Interviewer: The target is a bacterial methylated-DNA--protein-cysteine methyltransferase.

Target sequence: MMKAYIQEISHEILNATVVGNDNVVYAVVIGDRKMPEWIYKKLKVVNGENKAAKQIMEYLEGLRKSFSVKPVYLIGTPFQIKVWEETLRIPYGSVISYKALAEKLGIPKGARAIGAALGKNPIPIIVPCHRVLRSDGKIGGFSAGIEVKKRLLSLEAESKD

Starting minibinder: SSSAEKLENFRNFTRRMNRKGLSEKRAERVIDYFIDSLKDASPEELEAWEKALKAFAKAVRKAAKKTGKEATAEKQLKRAERALKKLKKKSQ

Modelled complex:
Amino acid sequence: MMKAYIQEISHEILNATVVGNDNVVYAVVIGDRKMPEWIYKKLKVVNGENKAAKQIMEYLEGLRKSFSVKPVYLIGTPFQIKVWEETLRIPYGSVISYKALAEKLGIPKGARAIGAALGKNPIPIIVPCHRVLRSDGKIGGFSAGIEVKKRLLSLEAESKD
Amino acid sequence: SSSAEKLENFRNFTRRMNRKGLSEKRAERVIDYFIDSLKDASPEELEAWEKALKAFAKAVRKAAKKTGKEATAEKQLKRAERALKKLKKKSQ
């Protein structure tokens, strides 16, 4: 069973629990949400610092715009993972629509399925589902709540120089 | 991130310091970022980093005065100054 470190972080934009080891991140759980059971079933979790948590904190401070840690998906259907991997390509300070993401994945009528897959993103922030908006420019949903999504978008907009 | 990009990120943080406020953990994290960034800095870049630290020091002292955290600010600034002095000696 793979060992991972679990670290809580606290910031005015959000609080989160980050699960990772070395250059790998397995999960980010934003706010007071309960830790998913699969984390404890698939990982030997130990309290301790991890690189992903440090990088997320730097990002929240506006000191980091990209992550060197790599997502490893221990859960997800092949379709969900495909969506998360394409989402990972969206640059800091950029946004795309659910429709555009669906088109990139070869399912031009699949925006609703894209949204559902993004709602299941196990590694928000690092896999930047907050950068996916509705085609009419409205914010859409976010697994940790729309207010957190707005704060992340504001952070990225303020830091684009 | 390149060394130039890290310097610009540090400058951006300095400009926003008054809005974000100061805590012991925030001061420590930003100084850790500074020290880590110096590891990749060339001798030519050390002057720019020194100027950036001076600007940061002014901003953080102002923020610390508002919250009574001057001792915390000075402790962290001394860490950064020692790291910079050490690298300036190595580049001679």

All structures and binding effects here are predictions from computer models of the interface, not measurements.

Consider R16E+K20H in the binder's first helix. The starting design has no reliably modelled position on the target, so neither old residue has a known partner. Does this raise, lower, or preserve binding?

Designer: It lowers predicted binding, and the start remains the incumbent, our best design so far. The variant finds no convincing position either. Losing two positive charges and adding a negative one may matter, but there are no contacts to confirm that.

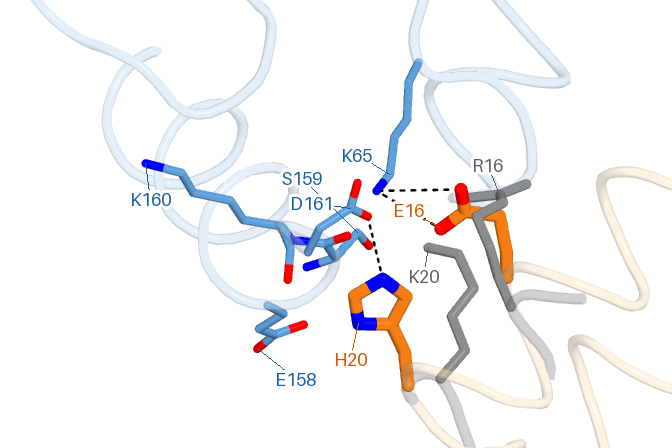
R16E+K20H near the target's K65, E158 and D161, with the old binder overlaid on the new pose, old side chains gray, new ones orange and target residues blue. Here and below, any dashes link polar atoms that lie close in one sampled model; the text goes by what most predictions agree on, which may be fewer bonds.

Interviewer: How would binding shift if the binder took on N12L+R16I+R19H, again at first-helix positions without known partners?

Designer: It would likely weaken, so the incumbent stays. The helix gains two hydrophobic side chains and loses two arginines, but the placement remains too uncertain to explain the result.

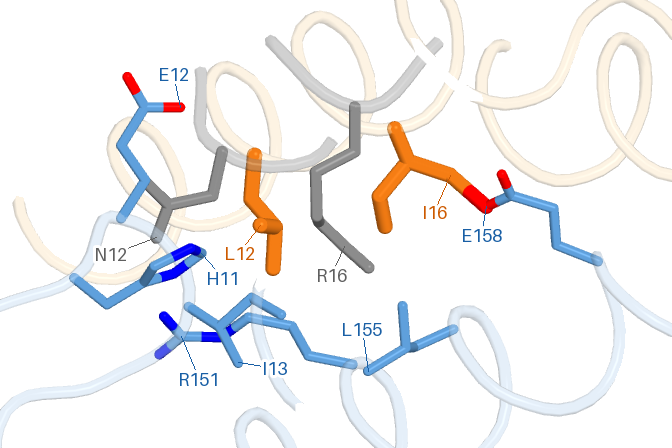
R16I and N12L, with the old binder overlaid on the new pose, near the target's H11, E12, L155 and E158.

Interviewer: Is N12K+F13H deleterious to binding? Neither old residue has an established contact.

Designer: Yes, it is predicted to be deleterious, and we drop it. Histidine is more polar than phenylalanine and might bury less well, though with no trustworthy complex that is only a guess.

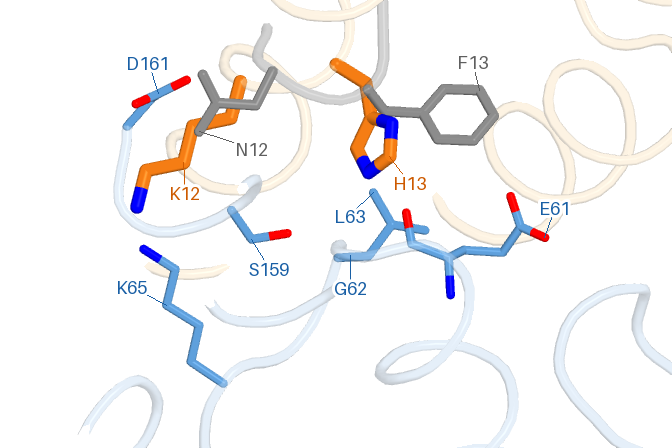
F13H and N12K with the target's E61, G62, L63 and K65.

Interviewer: Consider K20R+R26Y+Y33Q, which reaches into the second helix, where partners are also unknown. Does binding rise, fall, or hold?

Designer: It falls in the prediction, and the start is still the incumbent. The binder again fails to settle on the target, so none of the three substitutions can be singled out.

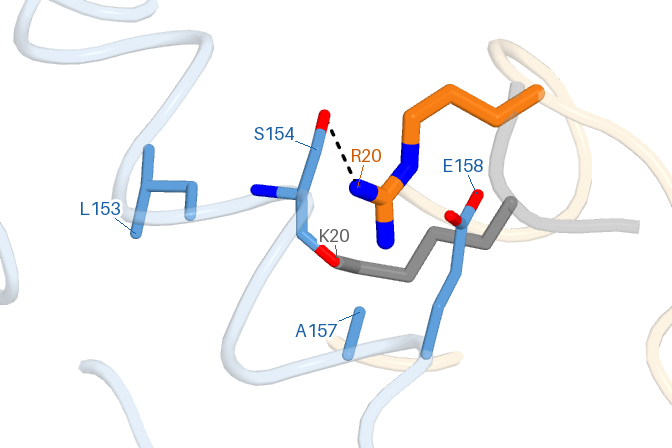
K20R, with the old binder overlaid on the new pose, near the target's S154, A157 and E158.

Interviewer: How would binding shift with Y33F+K90E? Y33 in the second helix and K90 in the fourth have no defined contacts.

Designer: It would probably strengthen, and this becomes the incumbent. There is now a credible complex, in which F33 rests against the target's E58 and L63, while E90 makes no lasting contact. Without its hydroxyl, the ring may better suit the leucine and the glutamate's hydrocarbon stem. That makes Y33F the likelier cause, although the two are not tested apart.

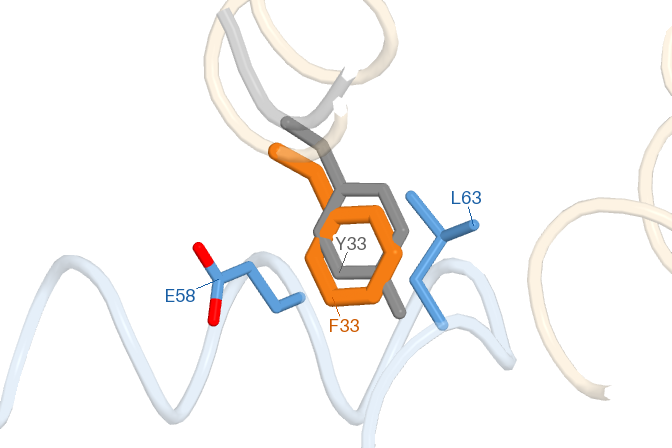
Y33F with the target's E58 and L63.

Interviewer: Is F13H+R19K+D36W deleterious? The binder's F13 lies against the target's L63, and R19 grazes the target's E158. The binder's D36 forms a salt bridge with the target's K54, but is also near its like-charged E58.

Designer: Yes, severely so in the prediction, and the incumbent stands. The binder no longer has a dependable placement. Plausibly, histidine is a poorer partner for leucine, and bulky tryptophan cannot replace the charge pair. F13H has now appeared in two losing variants, though never alone.

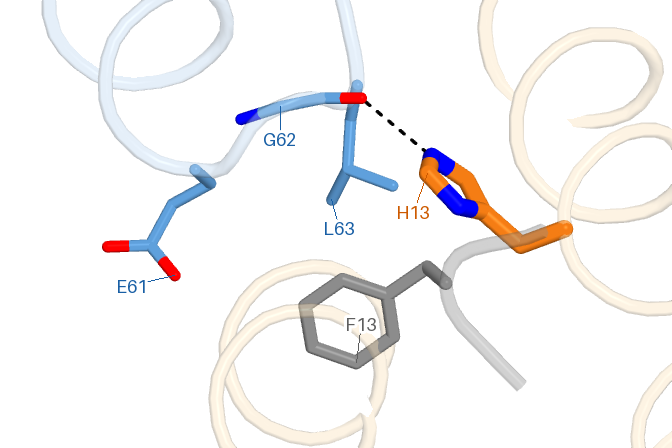
F13H with the target's E61, G62 and L63.

Interviewer: Consider E8R+F33R. The binder's E8, in the first helix, has no stable partner, and F33 contacts the target's E58 and L63. Does this raise, lower, or preserve binding?

Designer: It lowers predicted binding sharply, and is discarded. The defined binding arrangement disappears. Arginine might seem a match for the target's E58, but I suspect that putting a charge in place of the ring beside the target's L63 costs more than any pairing could return.

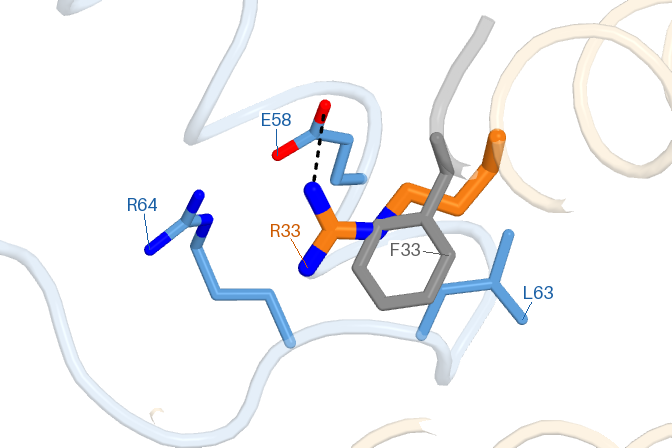
F33R with the target's E58, L63 and R64.

Interviewer: How would binding shift with R29K+V30A in the second helix? R29 leans on the target's M57 and forms a salt bridge with its E61, while V30 touches its L63.

Designer: It would likely weaken, so we keep the incumbent. The model again cannot place the binder with confidence. Both substitutions look mild, but lysine lacks arginine's broad, flat tip, and alanine offers less hydrophobic surface than valine. Either could loosen the fit.

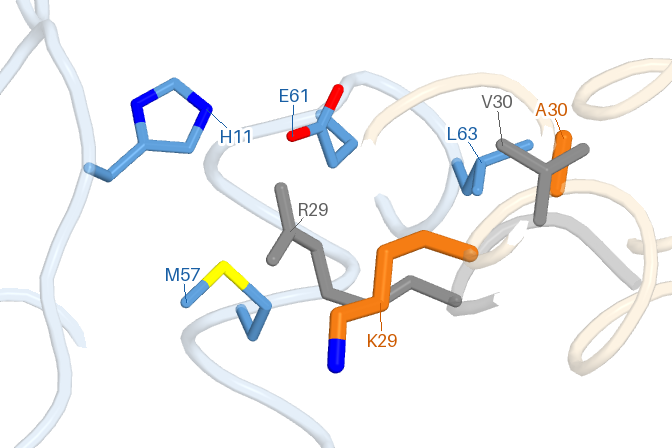
R29K and V30A with the target's H11, M57, E61 and L63.

Interviewer: Is R15K+R26Q deleterious? The binder's R15 has no regular partner. Its R26 forms salt bridges with the target's E12 and E61, and also lies against the latter.

Designer: No, it is predicted to be about neutral, and the incumbent is unchanged. K15 stays free, and Q26 only brushes the two glutamates. The binder's R16, however, gains a hydrogen bond to the backbone of the target's G62, which may offset the lost bridges.

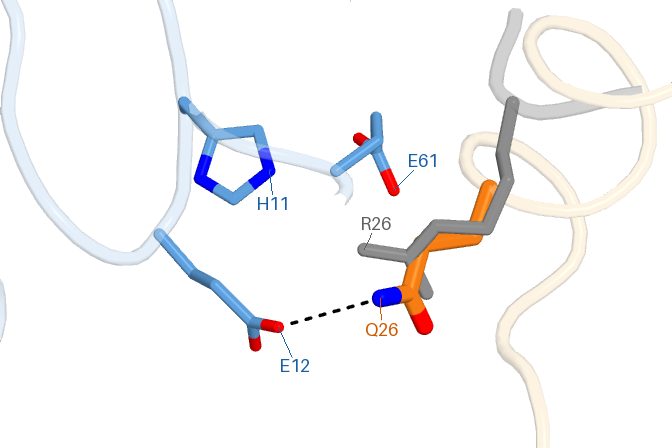
R26Q with the target's H11, E12 and E61.

Interviewer: Consider S1Q+F33I. S1, at the binder's N-terminus, hydrogen-bonds to the target's S66, and F33 sits on the target's E58 and L63. Does binding rise, fall, or hold?

Designer: It rises in the prediction, and both substitutions go forward. The longer Q1 lies along the target's R64 and hydrogen-bonds to the backbone of its K65. I33 keeps the ring's partners and adds the target's E61, so an aromatic seems unnecessary here.

Elsewhere, the binder's R16 meets the target's S159, its V30 meets the target's E61, and its R29 takes over from R26 in bridging to the target's E12. The gain could come from either substitution or from this resettling.

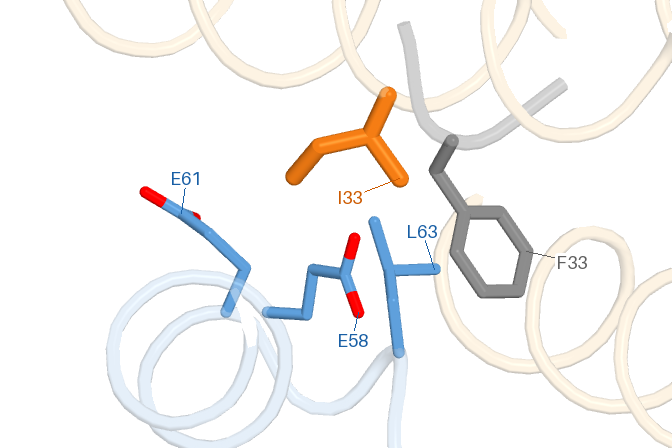
F33I with the target's E58, E61 and L63.

Interviewer: How would binding shift with E8R+F13V? The binder's E8 now sits near the target's D161, another negative charge, and F13 contacts the target's L63.

Designer: It would probably strengthen, giving a new incumbent. R8 only skims the target's D161, but the repulsion is gone. V13 fits against the target's G62 and L63, and the binder's N9 gains a hydrogen bond to the target's K65. Perhaps the smaller hydrophobic residue lets the helix sit closer to that loop. Since E8R is tolerated here, F33R looks more responsible for their earlier joint loss.

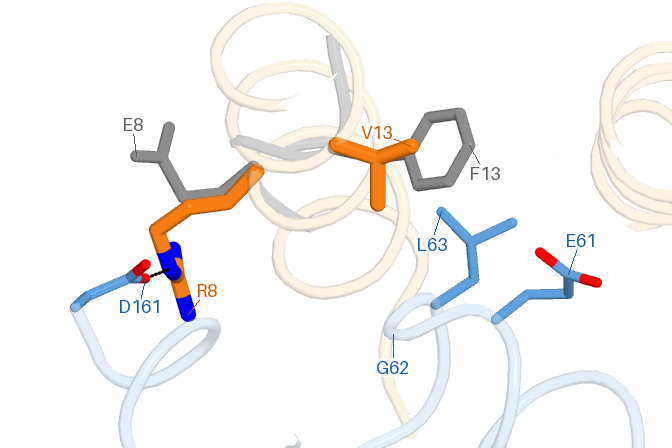
F13V and E8R with the target's E61, G62, L63 and D161.

Interviewer: Is Q1M+S37A deleterious? Q1 hydrogen-bonds to the target's backbone at L63 and K65 and rests on its R64. The binder's S37, in the second helix, has no persistent contact.

Designer: Yes, the prediction is weaker binding, and the incumbent stays. M1 still touches the target's R64, but the backbone hydrogen bonds vanish, and the binder's N9 loses its hold on the target's K65. A37 remains out of contact. Methionine has similar reach but no amide, which probably accounts for the loss.

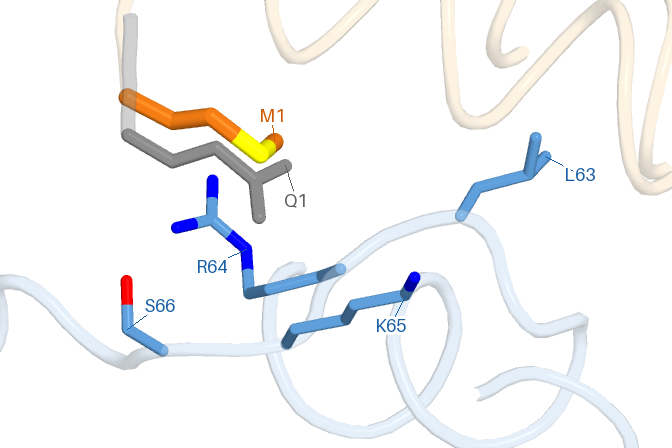
Q1M with the target's L63, R64, K65 and S66.

Interviewer: Consider R8M+R26K. The binder's R8 lightly touches the target's D161, and its R26 forms a salt bridge with the target's E61. Does this raise, lower, or preserve binding?

Designer: It lowers predicted binding greatly, and is not kept. No reliable complex remains. Methionine removes a positive charge near an aspartate, and lysine offers fewer hydrogen-bonding options than arginine. Still, the old contacts hardly explain so large a drop, especially as glutamine was tolerated at position 26.

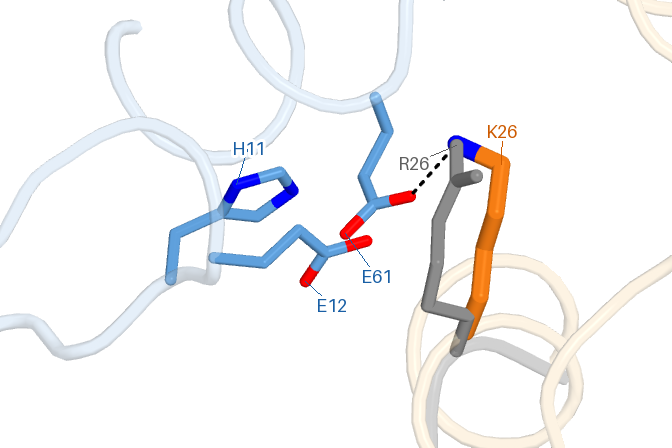
R26K with the target's H11, E12 and E61.

Interviewer: How would binding shift with V13R+S23K? V13 nestles against the target's G62 and L63, while S23, in a binder loop, just reaches the target's E12.

Designer: It would likely weaken, so the incumbent holds. Yet R13 forms a salt bridge and a backbone hydrogen bond with the target's E61 and still touches its L63. The binder's R16 also bonds to the backbone of the target's G62, while K23 has no steady partner. My inference is that the new polar contacts do not repay the cost of stripping water from a charge where valine fitted well, though S23K may contribute.

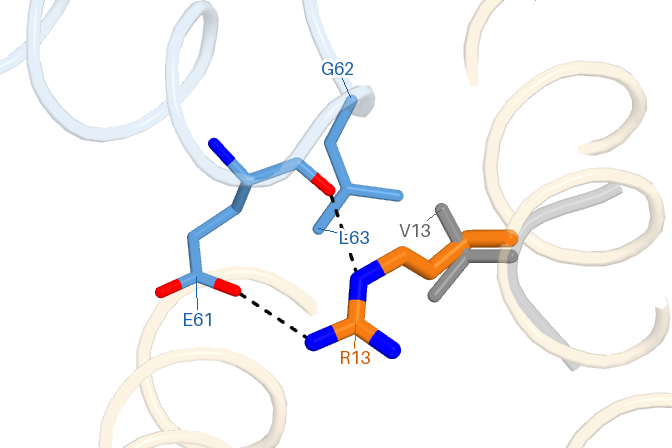
V13R with the target's E61, G62 and L63.

Interviewer: Is R26Q+I33F deleterious? The binder's R26 bridges to the target's E61, and I33 contacts the target's E58, E61 and L63.

Designer: No; it is predicted to be advantageous, and becomes the incumbent. Q26 lies against the target's E61 and hydrogen-bonds to it, and F33 covers the target's E58 and L63. The binder's R16 bonds to the backbone of that same E61 and its M17 touches the residue, while its F10 leaves the target's L63.

R26Q was earlier part of a neutral step, and the opposite swap at position 33 was part of a gain, so their value seems to depend on their surroundings.

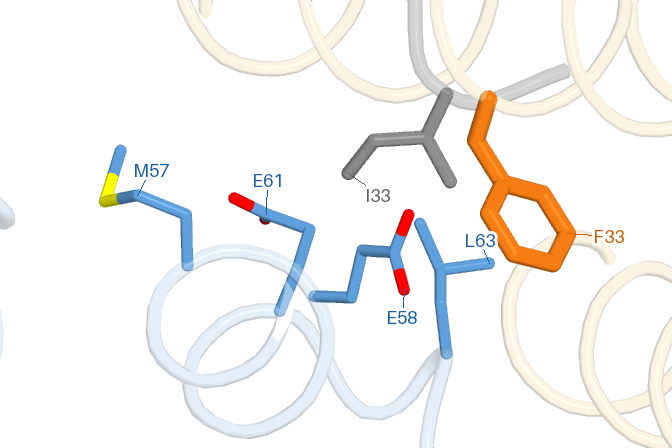
I33F with the target's M57, E58, E61 and L63.

Interviewer: Consider K6R+M17L+L87A. The binder's K6, in the first helix, and L87, in the fourth, have no stable partners, and M17 touches the target's E61. Does binding rise, fall, or hold?

Designer: It rises in the prediction, and all three are kept. R6 forms a salt bridge with the target's E58, despite approaching the target's positive R64. L17 and A87 make no lasting contact, and the binder's R29 now also rests on the target's H11. The new bridge is the most evident explanation, though the other substitutions could act through the binder's own fold.

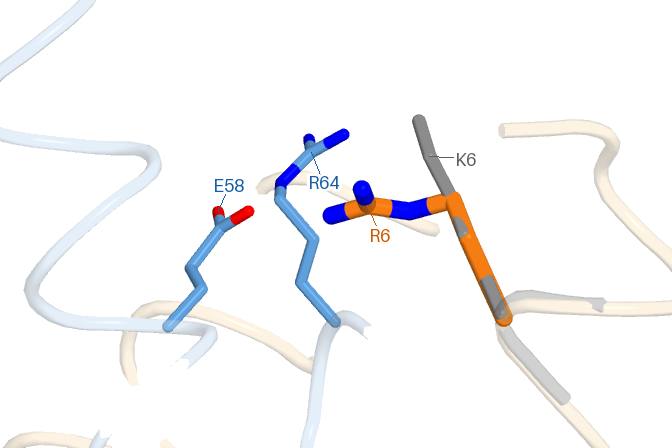
K6R with the target's E58 and R64.

Interviewer: Which design is best overall, and what does this target want from a binder?

Designer: That latest incumbent is best, with a confidently modelled interface and far better predicted binding than the start.

Final sequence: QSSAERLRNFRNVTRRLNRKGLSEKQAERVIDFFIDSLKDASPEELEAWEKALKAFAKAVRKAAKKTGKEATAEKQLKRAERALKKAKKESQ

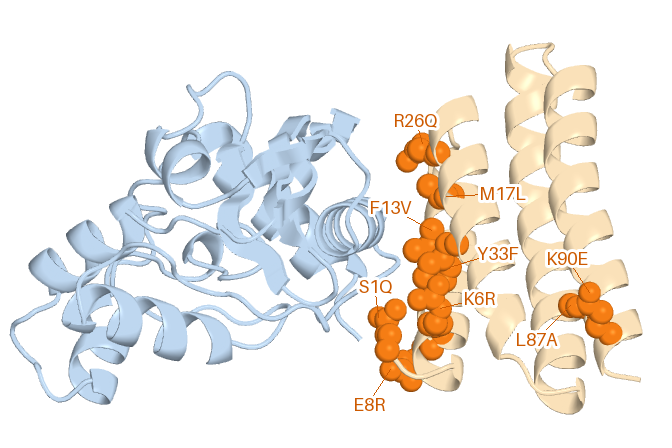
The whole final complex, with the target pale blue, the binder pale orange and side chains that differ from the start as orange spheres.

Designer: The predictions favor hydrophobic side chains around the target's L63: valine at binder position 13, and phenylalanine or isoleucine at 33. They also favor amides that hydrogen-bond to the backbone of the same loop, supplied by the binder's Q1 and N9.

Around this center, the target's acidic residues suit positive partners. The binder's R6 pairs with the target's E58, R8 with its D161, K20 with its E158, and R29 with its E12 and E61. The binder's R16 hydrogen-bonds to the target's S159 and the backbone of its E61, and the binder's neutral Q26 suffices beside that glutamate. The binder's D36 provides the opposite charge for the target's K54.

With the caveat that every substitution came in company, the predictions argue against charged or polar side chains at binder positions 13 and 33, losing the amide at 1, shrinking V30, and assuming that lysine can stand in for arginine at 26 or 29.